# Fitting a Nanobody Loop to a Mixed Greasy and Polar Surface

The surface considered here belongs to a PqqD family protein from an unclassified *Brachybacterium*. It joins the edge of a strand, rich in nonpolar side chains and open backbone, to the face of a helix where methionine, leucine and phenylalanine sit among glutamates. A binder must therefore satisfy oily patches and hydrogen-bonding groups within a small area. The binder is a nanobody, a single antibody domain, which meets this surface mainly through its third variable loop, CDR3. Every structure and every binding outcome below is computed; none has been measured.

Target sequence: MRYRLKDLVHDEHEDGTMWVGALPHGPIVQVTGAGLLVMDAMLAAEGEPRDAAEITAFLRTMYEDLPVEAEGMIAEFLRELEQLGVVEQEH

Starting binder sequence: EVQLVESGGGVVQPGGSLRLSCAASGSTYDRYSMAWYRQAPGKQRELVALIDPDGDIESADSVKGRFTISRVNAKDTVYLQMNSLRPEDTALYYCYMEADMRFYKPMYWGQGTLVTVSS

Predicted starting complex, target first:
Amino acid sequence: MRYRLKDLVHDEHEDGTMWVGALPHGPIVQVTGAGLLVMDAMLAAEGEPRDAAEITAFLRTMYEDLPVEAEGMIAEFLRELEQLGVVEQEH
Amino acid sequence: EVQLVESGGGVVQPGGSLRLSCAASGSTYDRYSMAWYRQAPGKQRELVALIDPDGDIESADSVKGRFTISRVNAKDTVYLQMNSLRPEDTALYYCYMEADMRFYKPMYWGQGTLVTVSS
């Protein structure tokens, strides 16, 4: 399942957290921890759709200690972001 | 998605009481905090009281001893009992909910319920 960022506003704070507001009426979401890495990967894609496997593969080139279950965790996070209106499915 | 519905606002005389309620509807979370904030005209929005998933409470100094927050988890509902109301308590009162998920913290706001304290 491939996803792309929807129209949103975001602000990155000096404490390493990111705040995301999905337009036009989504909730405000504070992204923390490993979720920041996923959001940075999606923002770097500049609207190109990505699936959990592609994001996981990218992160494994940058970090050696990703858990074996990382792809499943990222897939679950992407589904949660879709429910929050932060991402949308692409075909 | 989660929606917060406030009720219980109104007009009351100084020294009176009101009870606000806020029900969370939709898919809720296993662990979440609920709170009341208020905003008077020309002022910044401020925390009134918060209750966390363990039942621990934080309240603004200006309302301690007068306002009591409580929750009923089976109904996903938070209450604010406001006693000994003063004109400076006049504000829009907003329900707030936040949850801690593995990678994110979603935050939700109600539309607000007006409390007016006037002679």
């Amino acid at each position: 399942m491939r996803y792309r960022l929807k129209d949103l506003v975001h602000d990155e704070h000096e404490d390493g957290t990111m705040w995301v507001g999905a337009l036009p009426h989504g909730p405000i979401v504070q992204v923390t921890g490993a979720g920041l890495l996923v959001m940075d990967a999606m923002l770097a894609a500049e609207g190109e759709p990505r699936d959990a496997a592609e994001i996981t593969a990218f992160l494994r080139t940058m970090y050696e200690d990703l858990p074996v279950e990382a792809e499943g965790m990222i897939a679950e996070f992407l589904r949660e972001l879709e429910q929050l209106g932060v991402v949308e499915q692409e075909h | 998605e989660v929606q917060l519905v406030e009720s219980g606002g109104g007009v009351v005389q100084p020294g009176g009481s009101l009870r606000l309620s806020c029900a969370a509807s939709g898919s809720t979370y296993d662990r979440y905090s609920m709170a009341w904030y208020r905003q008077a005209p020309g002022k910044q929005r401020e925390l009134v009281a918060l209750i966390d998933p363990d039942g621990d409470i934080e309240s603004a100094d200006s309302v301690k001893g007068r306002f009591t927050i409580s929750r009923v988890n089976a109904k996903d509902t938070v209450y604010l009992q406001m006693n000994s109301l003063r004109p400076e308590d006049t504000a829009l009162y907003y329900c707030y909910m936040e949850a801690d998920m593995r990678f994110y913290k979603p935050m939700y706001w109600g539309q607000g319920t007006l409390v007016t304290v006037s002679s």

Residues are numbered sequentially along each chain, not by an antibody scheme. On the target, the strand segment runs from P27 to V31, with T32 just beyond it, A34 and G35 following, and W19 nearby. The helix contributes M73, E76, F77, E80, L81 and L84.

In the starting model, the binder's F103 packs against target A34, G35, M73 and F77, while its backbone pairs with that of T32. K105 and M107 pair through their backbones with Q30 and I28. R102 rests on M73, Y104 spans V29, F77, E80 and L84, M107 also packs on W19, I28, V29 and Q30, and Y108 covers P27. Each trial below is compared with the parent sequence, meaning the best design so far.

## Trial 1: K105R

The edit replaces one positively charged CDR3 residue with another. In the parent sequence, K105 meets the target through a backbone-to-backbone hydrogen bond with Q30. The prediction is that K105R renders the binder more potent at binding the target. R105 keeps the backbone pairing and adds a side-chain hydrogen bond to Q30. Arginine has more hydrogen-bonding groups than lysine, which probably helps beside this polar residue. K105R joins the parent sequence.

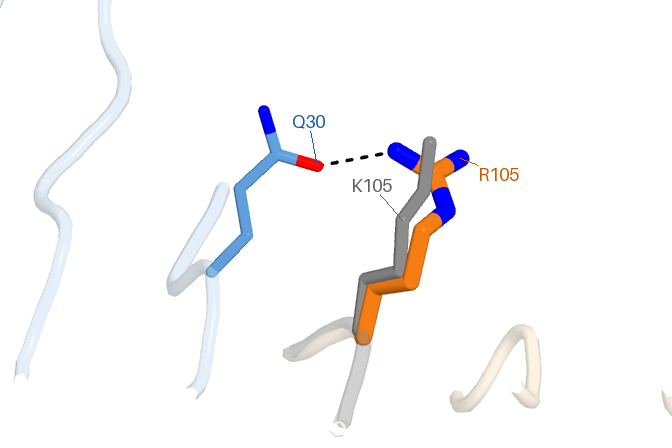
Close-up of K105R beside target residue Q30, with the old side chain in gray, the new one in orange and the target in blue. In every panel, a dashed line is a polar contact in that particular model; the text counts only contacts that most of the models share.

## Trial 2: Y104M

Position 104 lies in the middle of CDR3, where Y104 packs on target residues V29, V31, F77, E80 and L84. The edit exchanges its aromatic ring for a flexible, nonpolar chain. When Y104M is introduced, the modelled complex is tighter. M104 gives up V31 but reaches L81, keeping the other four contacts. Nearby, M101 now packs on E80 and P106 on L84. A plausible reason is that methionine's slim, oily side chain suits this largely nonpolar pocket. The parent sequence now carries M104.

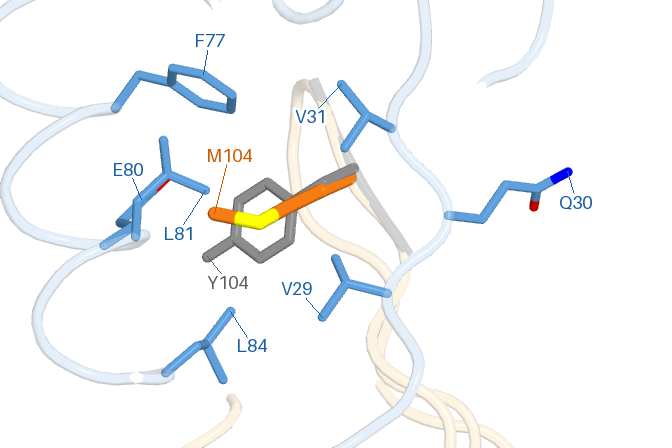
Close-up of Y104M among target residues V29, Q30, V31, F77, E80, L81 and L84.

## Trial 3: A99V, F103A and M104Y

Three CDR3 edits arrive together. A99 has no steady contact with the target. F103 packs on A34, G35, M73 and F77 and pairs with the backbone of T32, while M104 holds the pocket just described. The combination is likely a large setback. The model does not settle on a reliable placement for the altered loop, so there are no new contacts to interpret. Loss of the F103 ring may contribute, but the three edits cannot be separated. The parent sequence stays as it was.

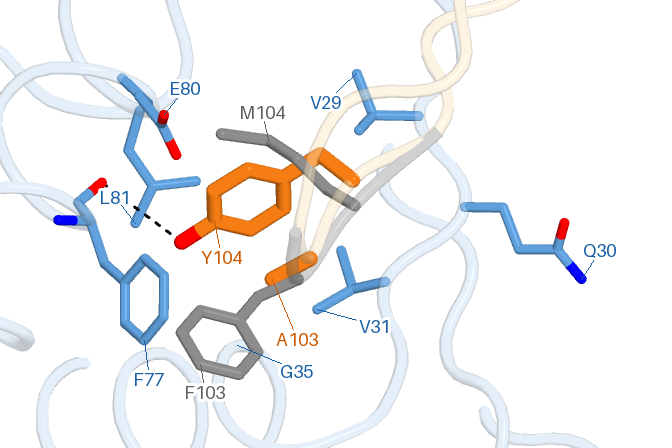
Close-up of M104Y and F103A near target residues V29, Q30, V31, G35, F77, E80 and L81.

## Trial 4: F103G

Here the phenylalanine is edited alone. F103 still packs on target A34, G35, M73 and F77, with its backbone bonded to that of T32; glycine would leave no side chain at all. From what the model says, F103G likely diminishes binding, and by a wide margin. Again the binder's placement is uncertain, so the contacts cannot show how the loss arises. The simplest inference is that the nonpolar patch misses the ring that covered it. F103 is retained.

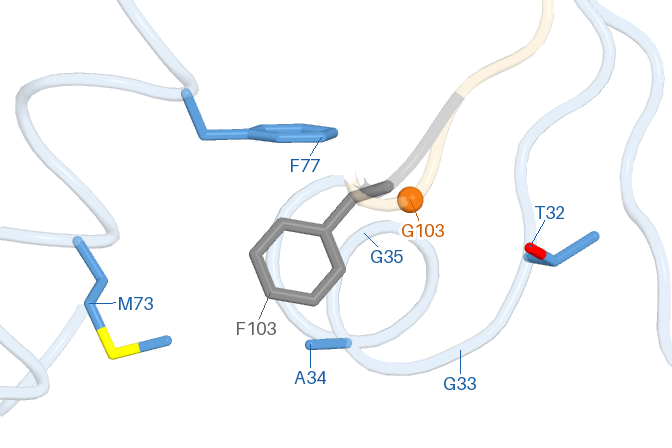
Close-up of F103G near target residues T32, G33, A34, G35, M73 and F77.

## Trial 5: R102K, F103W and Y108R

R102 makes only glancing contact with target T32 and M73 in the current parent sequence. F103 fills its usual patch, and Y108 packs on P27. The edits keep a positive charge at 102, enlarge the ring at 103 and replace an aromatic residue with a charged one at 108. The triple variant, modelled in complex with the target, is seemingly a weaker binder. K102 touches the target as lightly as before. W103 keeps every F103 contact and adds I74, while the R108 side chain bonds to the backbone of H25 and still packs on P27. These contacts look no poorer than the old ones, so they do not explain the decline. None of the edits is kept.

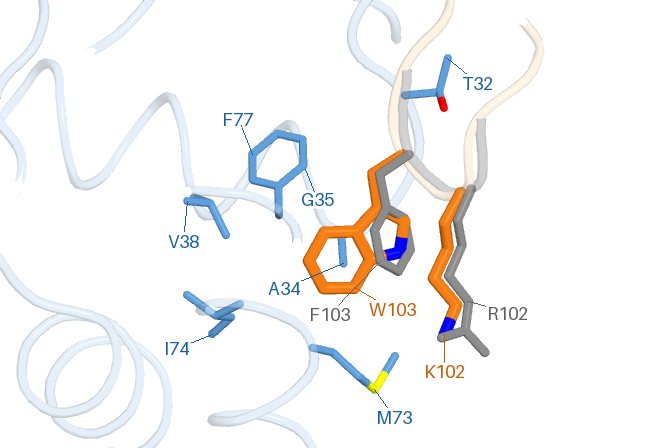
Close-up of F103W and R102K near target residues T32, A34, G35, V38, M73, I74 and F77.

## Trial 6: R102I and P106V

This pair puts branched, nonpolar side chains at two CDR3 positions. Beforehand, R102 only grazes target T32 and M73, and P106 packs on L84. The predicted outcome of R102I with P106V is a stabilized complex with the target. I102 now packs on M73, E76 and F77, and V106 touches P27 as well as L84. Added nonpolar contact is a reasonable explanation, though the trial cannot divide the benefit between the two. Both edits enter the parent sequence.

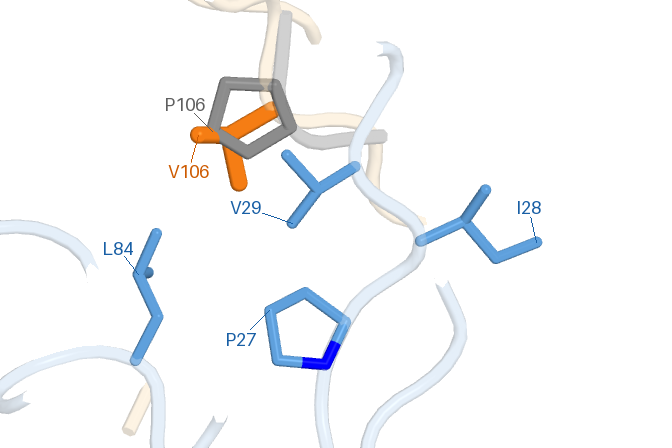
Close-up of P106V near target residues P27, I28, V29 and L84.

## Trial 7: M104Y and V106P

Both edits restore residues from the starting design, now in a changed loop. M104 packs on target V29, F77, E80, L81 and L84, and V106 on P27 and L84. Together, M104Y and V106P are predicted to render the binder much less potent than the parent sequence. No dependable placement emerges from the model, so the contacts offer no account of the drop. Nor can it be assigned to either edit. M104 and V106 remain.

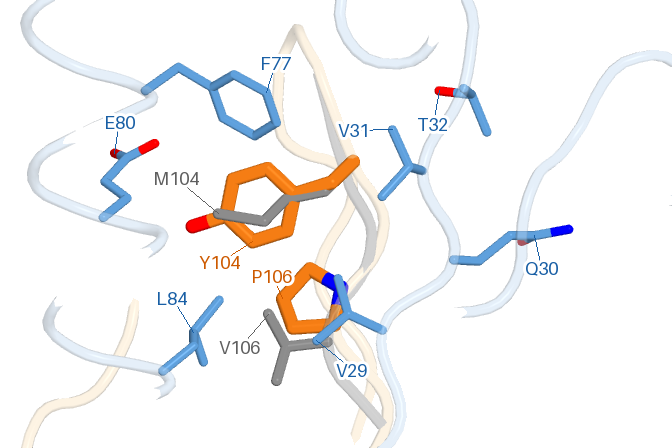
Close-up of M104Y and V106P near target residues V29, Q30, V31, T32, F77, E80 and L84.

## Trial 8: Y108W

Y108, toward the end of CDR3, packs only on target P27. The edit trades its ring for tryptophan's larger one. When Y108W is introduced, the complex is predicted to be tighter. W108 covers both P27 and L84, while M101 gains contact with L84 and V106 with V29. The bigger aromatic surface likely lets this position bridge strand and helix. W108 becomes part of the parent sequence.

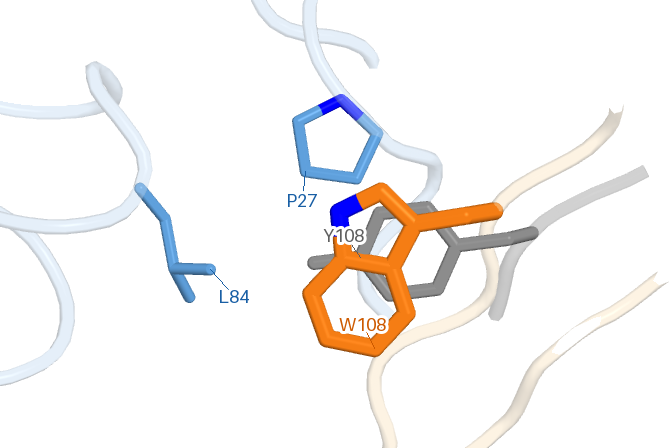
Close-up of Y108W near target residues P27 and L84.

## Trial 9: M107Y

M107 packs on target W19 and I28 and pairs with the backbone of I28. The edit introduces an aromatic side chain with a polar hydroxyl. By the model's estimate, M107Y is likely a wash. Y107 preserves all those contacts and adds a side-chain hydrogen bond to Q30. The extra bond brings no visible gain, perhaps because its benefit is offset elsewhere. The parent sequence keeps M107.

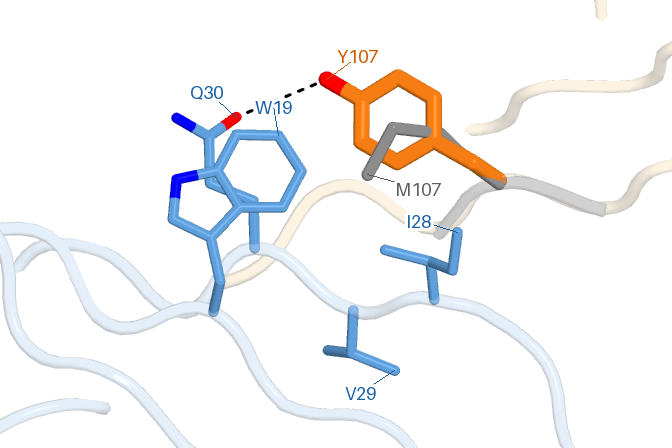
Close-up of M107Y near target residues W19, I28, V29 and Q30.

## Trial 10: M101G, R105K and W108Y

M101 packs on target E80 and L84, R105 pairs with the backbone of Q30, and W108 packs on P27 and L84. The edits remove the first side chain and return the other two to their starting identities. From what the model says, this combination likely diminishes binding severely. G101 barely meets E80, K105 keeps the backbone pairing, and Y108 retains only P27. I102 gains packing and a backbone hydrogen bond to E80, but V106 loses V29. Reduced nonpolar contact may be to blame, with no way to apportion it among the edits. The parent sequence is unchanged.

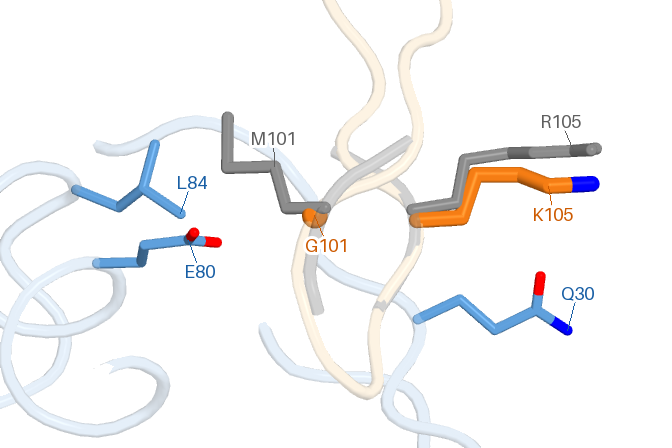
Close-up of R105K and M101G near target residues Q30, E80 and L84.

## Trial 11: F103I

This single edit keeps position 103 nonpolar but removes its aromatic ring. F103 packs on target A34, G35, M73 and F77 and pairs with T32. The F103I variant, modelled in complex with the target, is seemingly a far weaker binder. I103 holds the T32 pairing, G35 and F77, but loses A34 and M73. M101 also leaves L84, and I102 leaves M73 and E76. New contacts from M104 to V31 and from the R105 side chain to Q30 do not compensate. Isoleucine is probably too small to cover the patch as phenylalanine does. F103 stays.

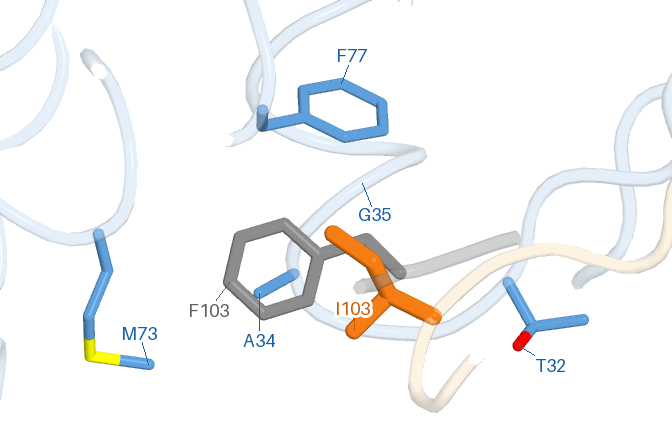
Close-up of F103I near target residues T32, A34, G35, M73 and F77.

## Trial 12: F103G and M107L

Glycine returns at 103, this time beside a change from one nonpolar residue to another at 107. F103 makes the contacts described above; M107 packs on target W19 and I28 and pairs with I28. The predicted outcome of F103G with M107L is a destabilized complex. L107 reproduces M107's contacts, whereas G103 retains only the backbone pairing with T32. M101 loses L84, and I102 loses E76 and F77. The missing ring is the likelier cause, though this trial alone cannot prove it. Neither edit is adopted.

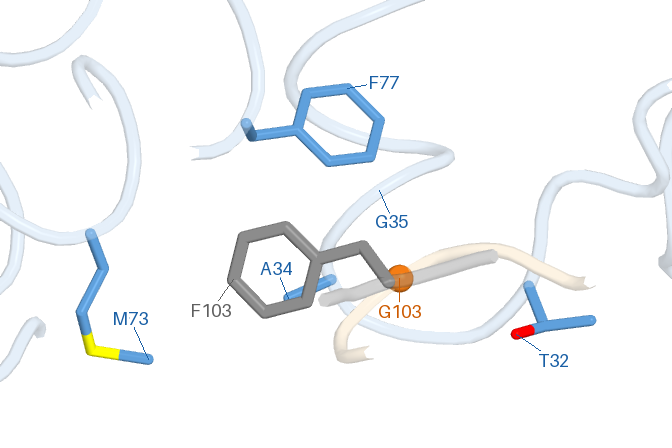
Close-up of F103G near target residues T32, A34, G35, M73 and F77.

## Trial 13: M104Y, R105K and W108Y

All three edits restore starting residues. M104 packs on target V29, F77, E80, L81 and L84, R105 pairs with Q30, and W108 spans P27 and L84. The model expects the trio to render the binder much less potent than the parent sequence. Y104 gains a hydrogen bond to E80 but loses L81. K105 keeps its pairing, and Y108 loses L84. M101 drops both E80 and L84, and I102 drops E76. One new polar contact seems poor exchange for so much lost packing, whichever edit matters most. The parent sequence stands.

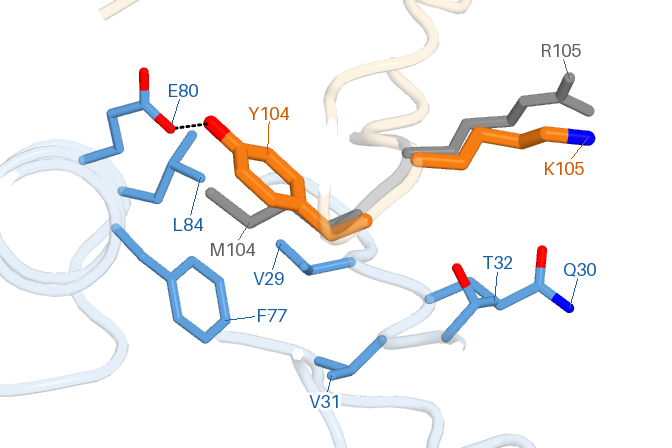
Close-up of M104Y and R105K near target residues V29, Q30, V31, T32, F77, E80 and L84.

## Trial 14: Y29W

Y29 belongs to the first variable loop, CDR1, and lightly touches target E80 and L84. The edit substitutes a larger aromatic residue. When Y29W is introduced, the modelled complex is no different in strength. W29 does form a hydrogen bond to E80 and packs on L84. These additions have no evident effect on the prediction, and the contacts do not say why. Y29 is kept.

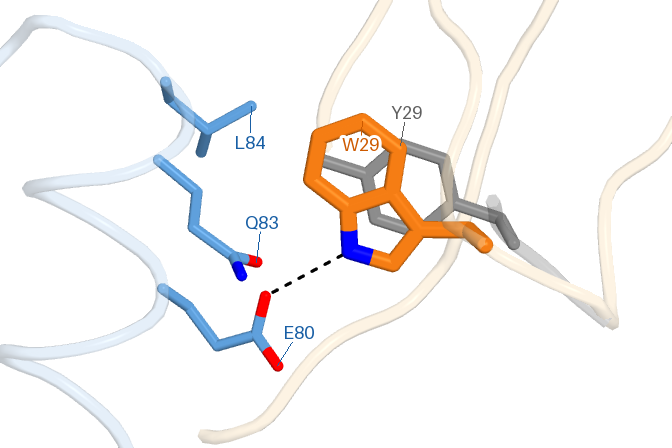
Close-up of Y29W near target residues E80, Q83 and L84.

## Trial 15: Y29S, M104I and R105K

The edits shrink the CDR1 side chain, replace methionine with a branched residue and restore lysine. Y29 only brushes target E80 and L84, M104 fills its five-residue pocket, and R105 pairs with Q30. The combination is likely a large setback. S29 has no steady contact. I104 packs on V29, Q30, V31 and F77, losing E80, L81 and L84, while K105 keeps its pairing. I102 gains a backbone hydrogen bond to E80, but M101 loses L84. Isoleucine's shorter reach may matter, though the edits remain entangled. All three are dropped.

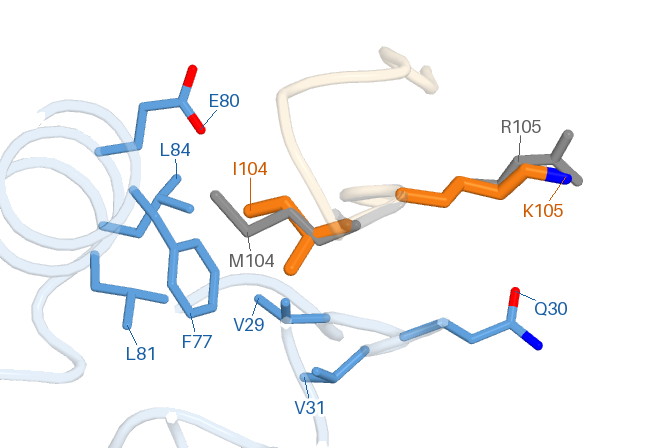
Close-up of M104I and R105K near target residues V29, Q30, V31, F77, E80, L81 and L84.

## Trial 16: M104W

Position 104 is now edited by itself. M104 packs on target V29, F77, E80, L81 and L84, and tryptophan would put a bulky, rigid ring system there. From what the model says, M104W likely diminishes binding by a large amount. No trustworthy placement accompanies the result, so contacts cannot confirm a cause. Excess bulk is one possibility. M104 remains.

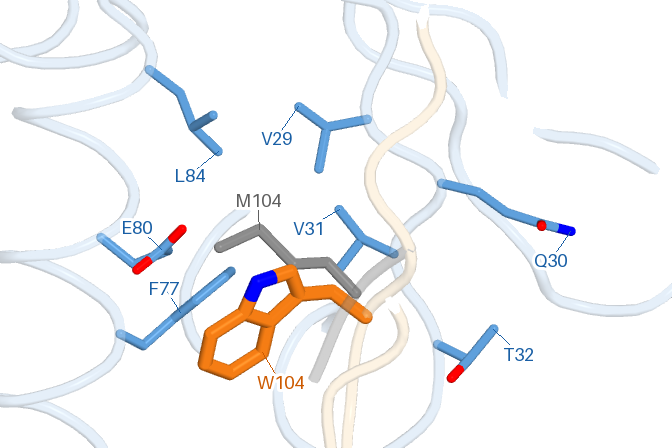
Close-up of M104W near target residues V29, Q30, V31, T32, F77, E80 and L84.

## Trial 17: F103G

The edit from Trial 4 is repeated in a parent sequence that now has I102, V106 and W108. F103 still packs on target A34, G35, M73 and F77 and pairs with T32. The F103G variant, modelled in complex with the target, is seemingly a weaker binder. G103 keeps the T32 pairing but none of the packing. M101 loses L84 and I102 loses M73 and E76, while Y29 gains a hydrogen bond to E80. The backbone bond evidently does not replace the ring's nonpolar contact. F103 is retained.

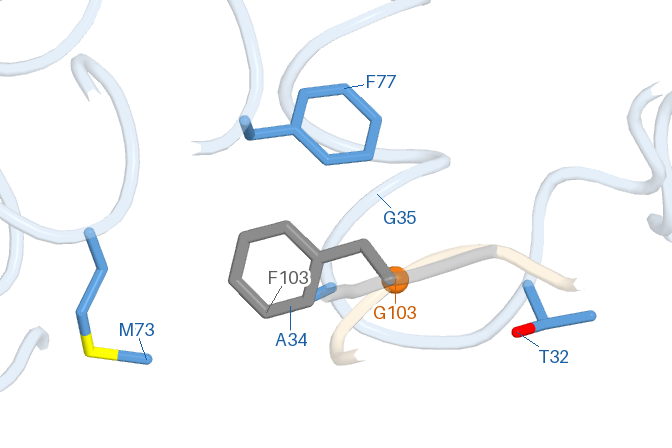
Close-up of F103G near target residues T32, A34, G35, M73 and F77.

## Trial 18: A99V, F103Y and M107H

A99 has no steady target contact. F103 packs on target A34, G35, M73 and F77 and pairs with T32, and M107 packs on W19 and I28 and pairs with I28. The edits enlarge a nonpolar residue, add a hydroxyl to the ring at 103 and place a polar aromatic residue at 107. The predicted outcome of the three together is a stabilized complex. V99 still makes no steady contact. Y103 keeps all of F103's packing, and its backbone makes a further hydrogen bond to T32. H107 preserves M107's contacts and adds a side-chain bond to Q30. Added polar contact without lost packing may explain the gain, but no single edit can claim it. All three enter the parent sequence.

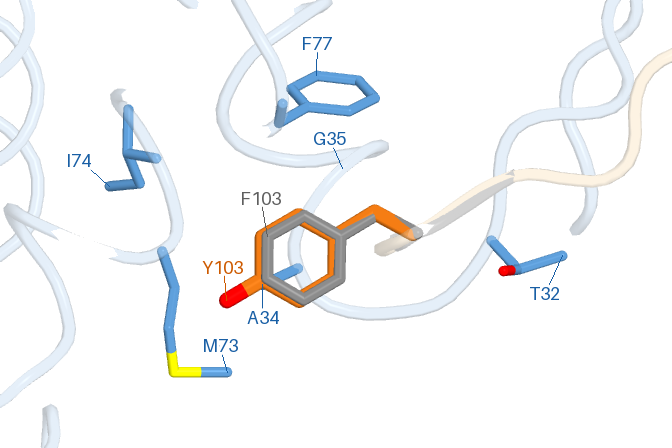
Close-up of F103Y near target residues T32, A34, G35, M73, I74 and F77.

## The Final Design

The design from Trial 18 is the best overall, and its predicted binding is far stronger than that of the starting binder. All eight differences lie in CDR3: A99V, R102I, F103Y, Y104M, K105R, P106V, M107H and Y108W.

Final binder sequence: EVQLVESGGGVVQPGGSLRLSCAASGSTYDRYSMAWYRQAPGKQRELVALIDPDGDIESADSVKGRFTISRVNAKDTVYLQMNSLRPEDTALYYCYMEVDMIYMRVHWWGQGTLVTVSS

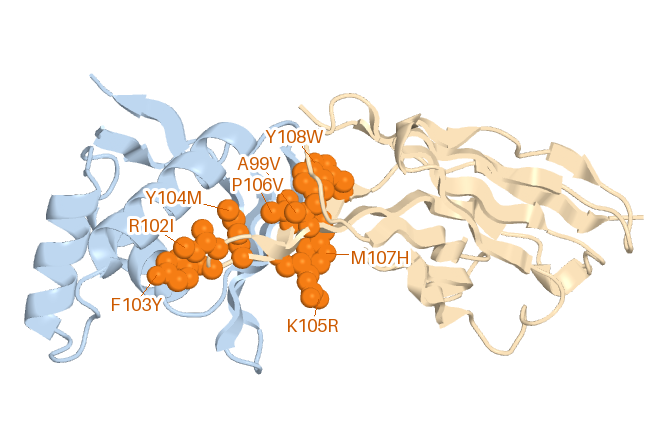
The whole final complex, with the target in pale blue, the binder in pale orange and the side chains that differ from the start as orange spheres.

## What This Target Wants from a Binder

The predictions favor a CDR3 that pairs its backbone with T32, Q30 and I28 while its side chains cover the nonpolar surface around them. Position 103 needs an aromatic ring against A34, G35, M73 and F77. Phenylalanine and tyrosine both serve; glycine and isoleucine each weaken predicted binding when tested alone. Tryptophan keeps the contacts, but appeared only in a losing combination.

Position 104 favors methionine, which outdid tyrosine in a direct comparison, while tryptophan alone fared far worse. Position 108 favors tryptophan over tyrosine, as it reaches both P27 and L84. At 105, arginine beat lysine directly, though its side-chain bond to Q30 is absent from the final model, so the backbone pairing is the steadier feature.

Other lessons are less certain. Isoleucine at 102 and valine at 106 add nonpolar contact, but were introduced together. Methionine at 101 packs on E80 and L84, and its replacement by glycine was tested only alongside other losses. Position 107 tolerates methionine or tyrosine about equally; histidine succeeded in company. Position 29 accepts tyrosine or tryptophan, and valine at 99 has no contact to explain any benefit.

The main things to avoid are stripping the ring from 103 and crowding 104 with tryptophan. An added hydrogen bond is no guarantee either: M107Y and Y29W each gained one without any predicted improvement. On this surface, polar contacts seem most useful when the nonpolar packing stays intact.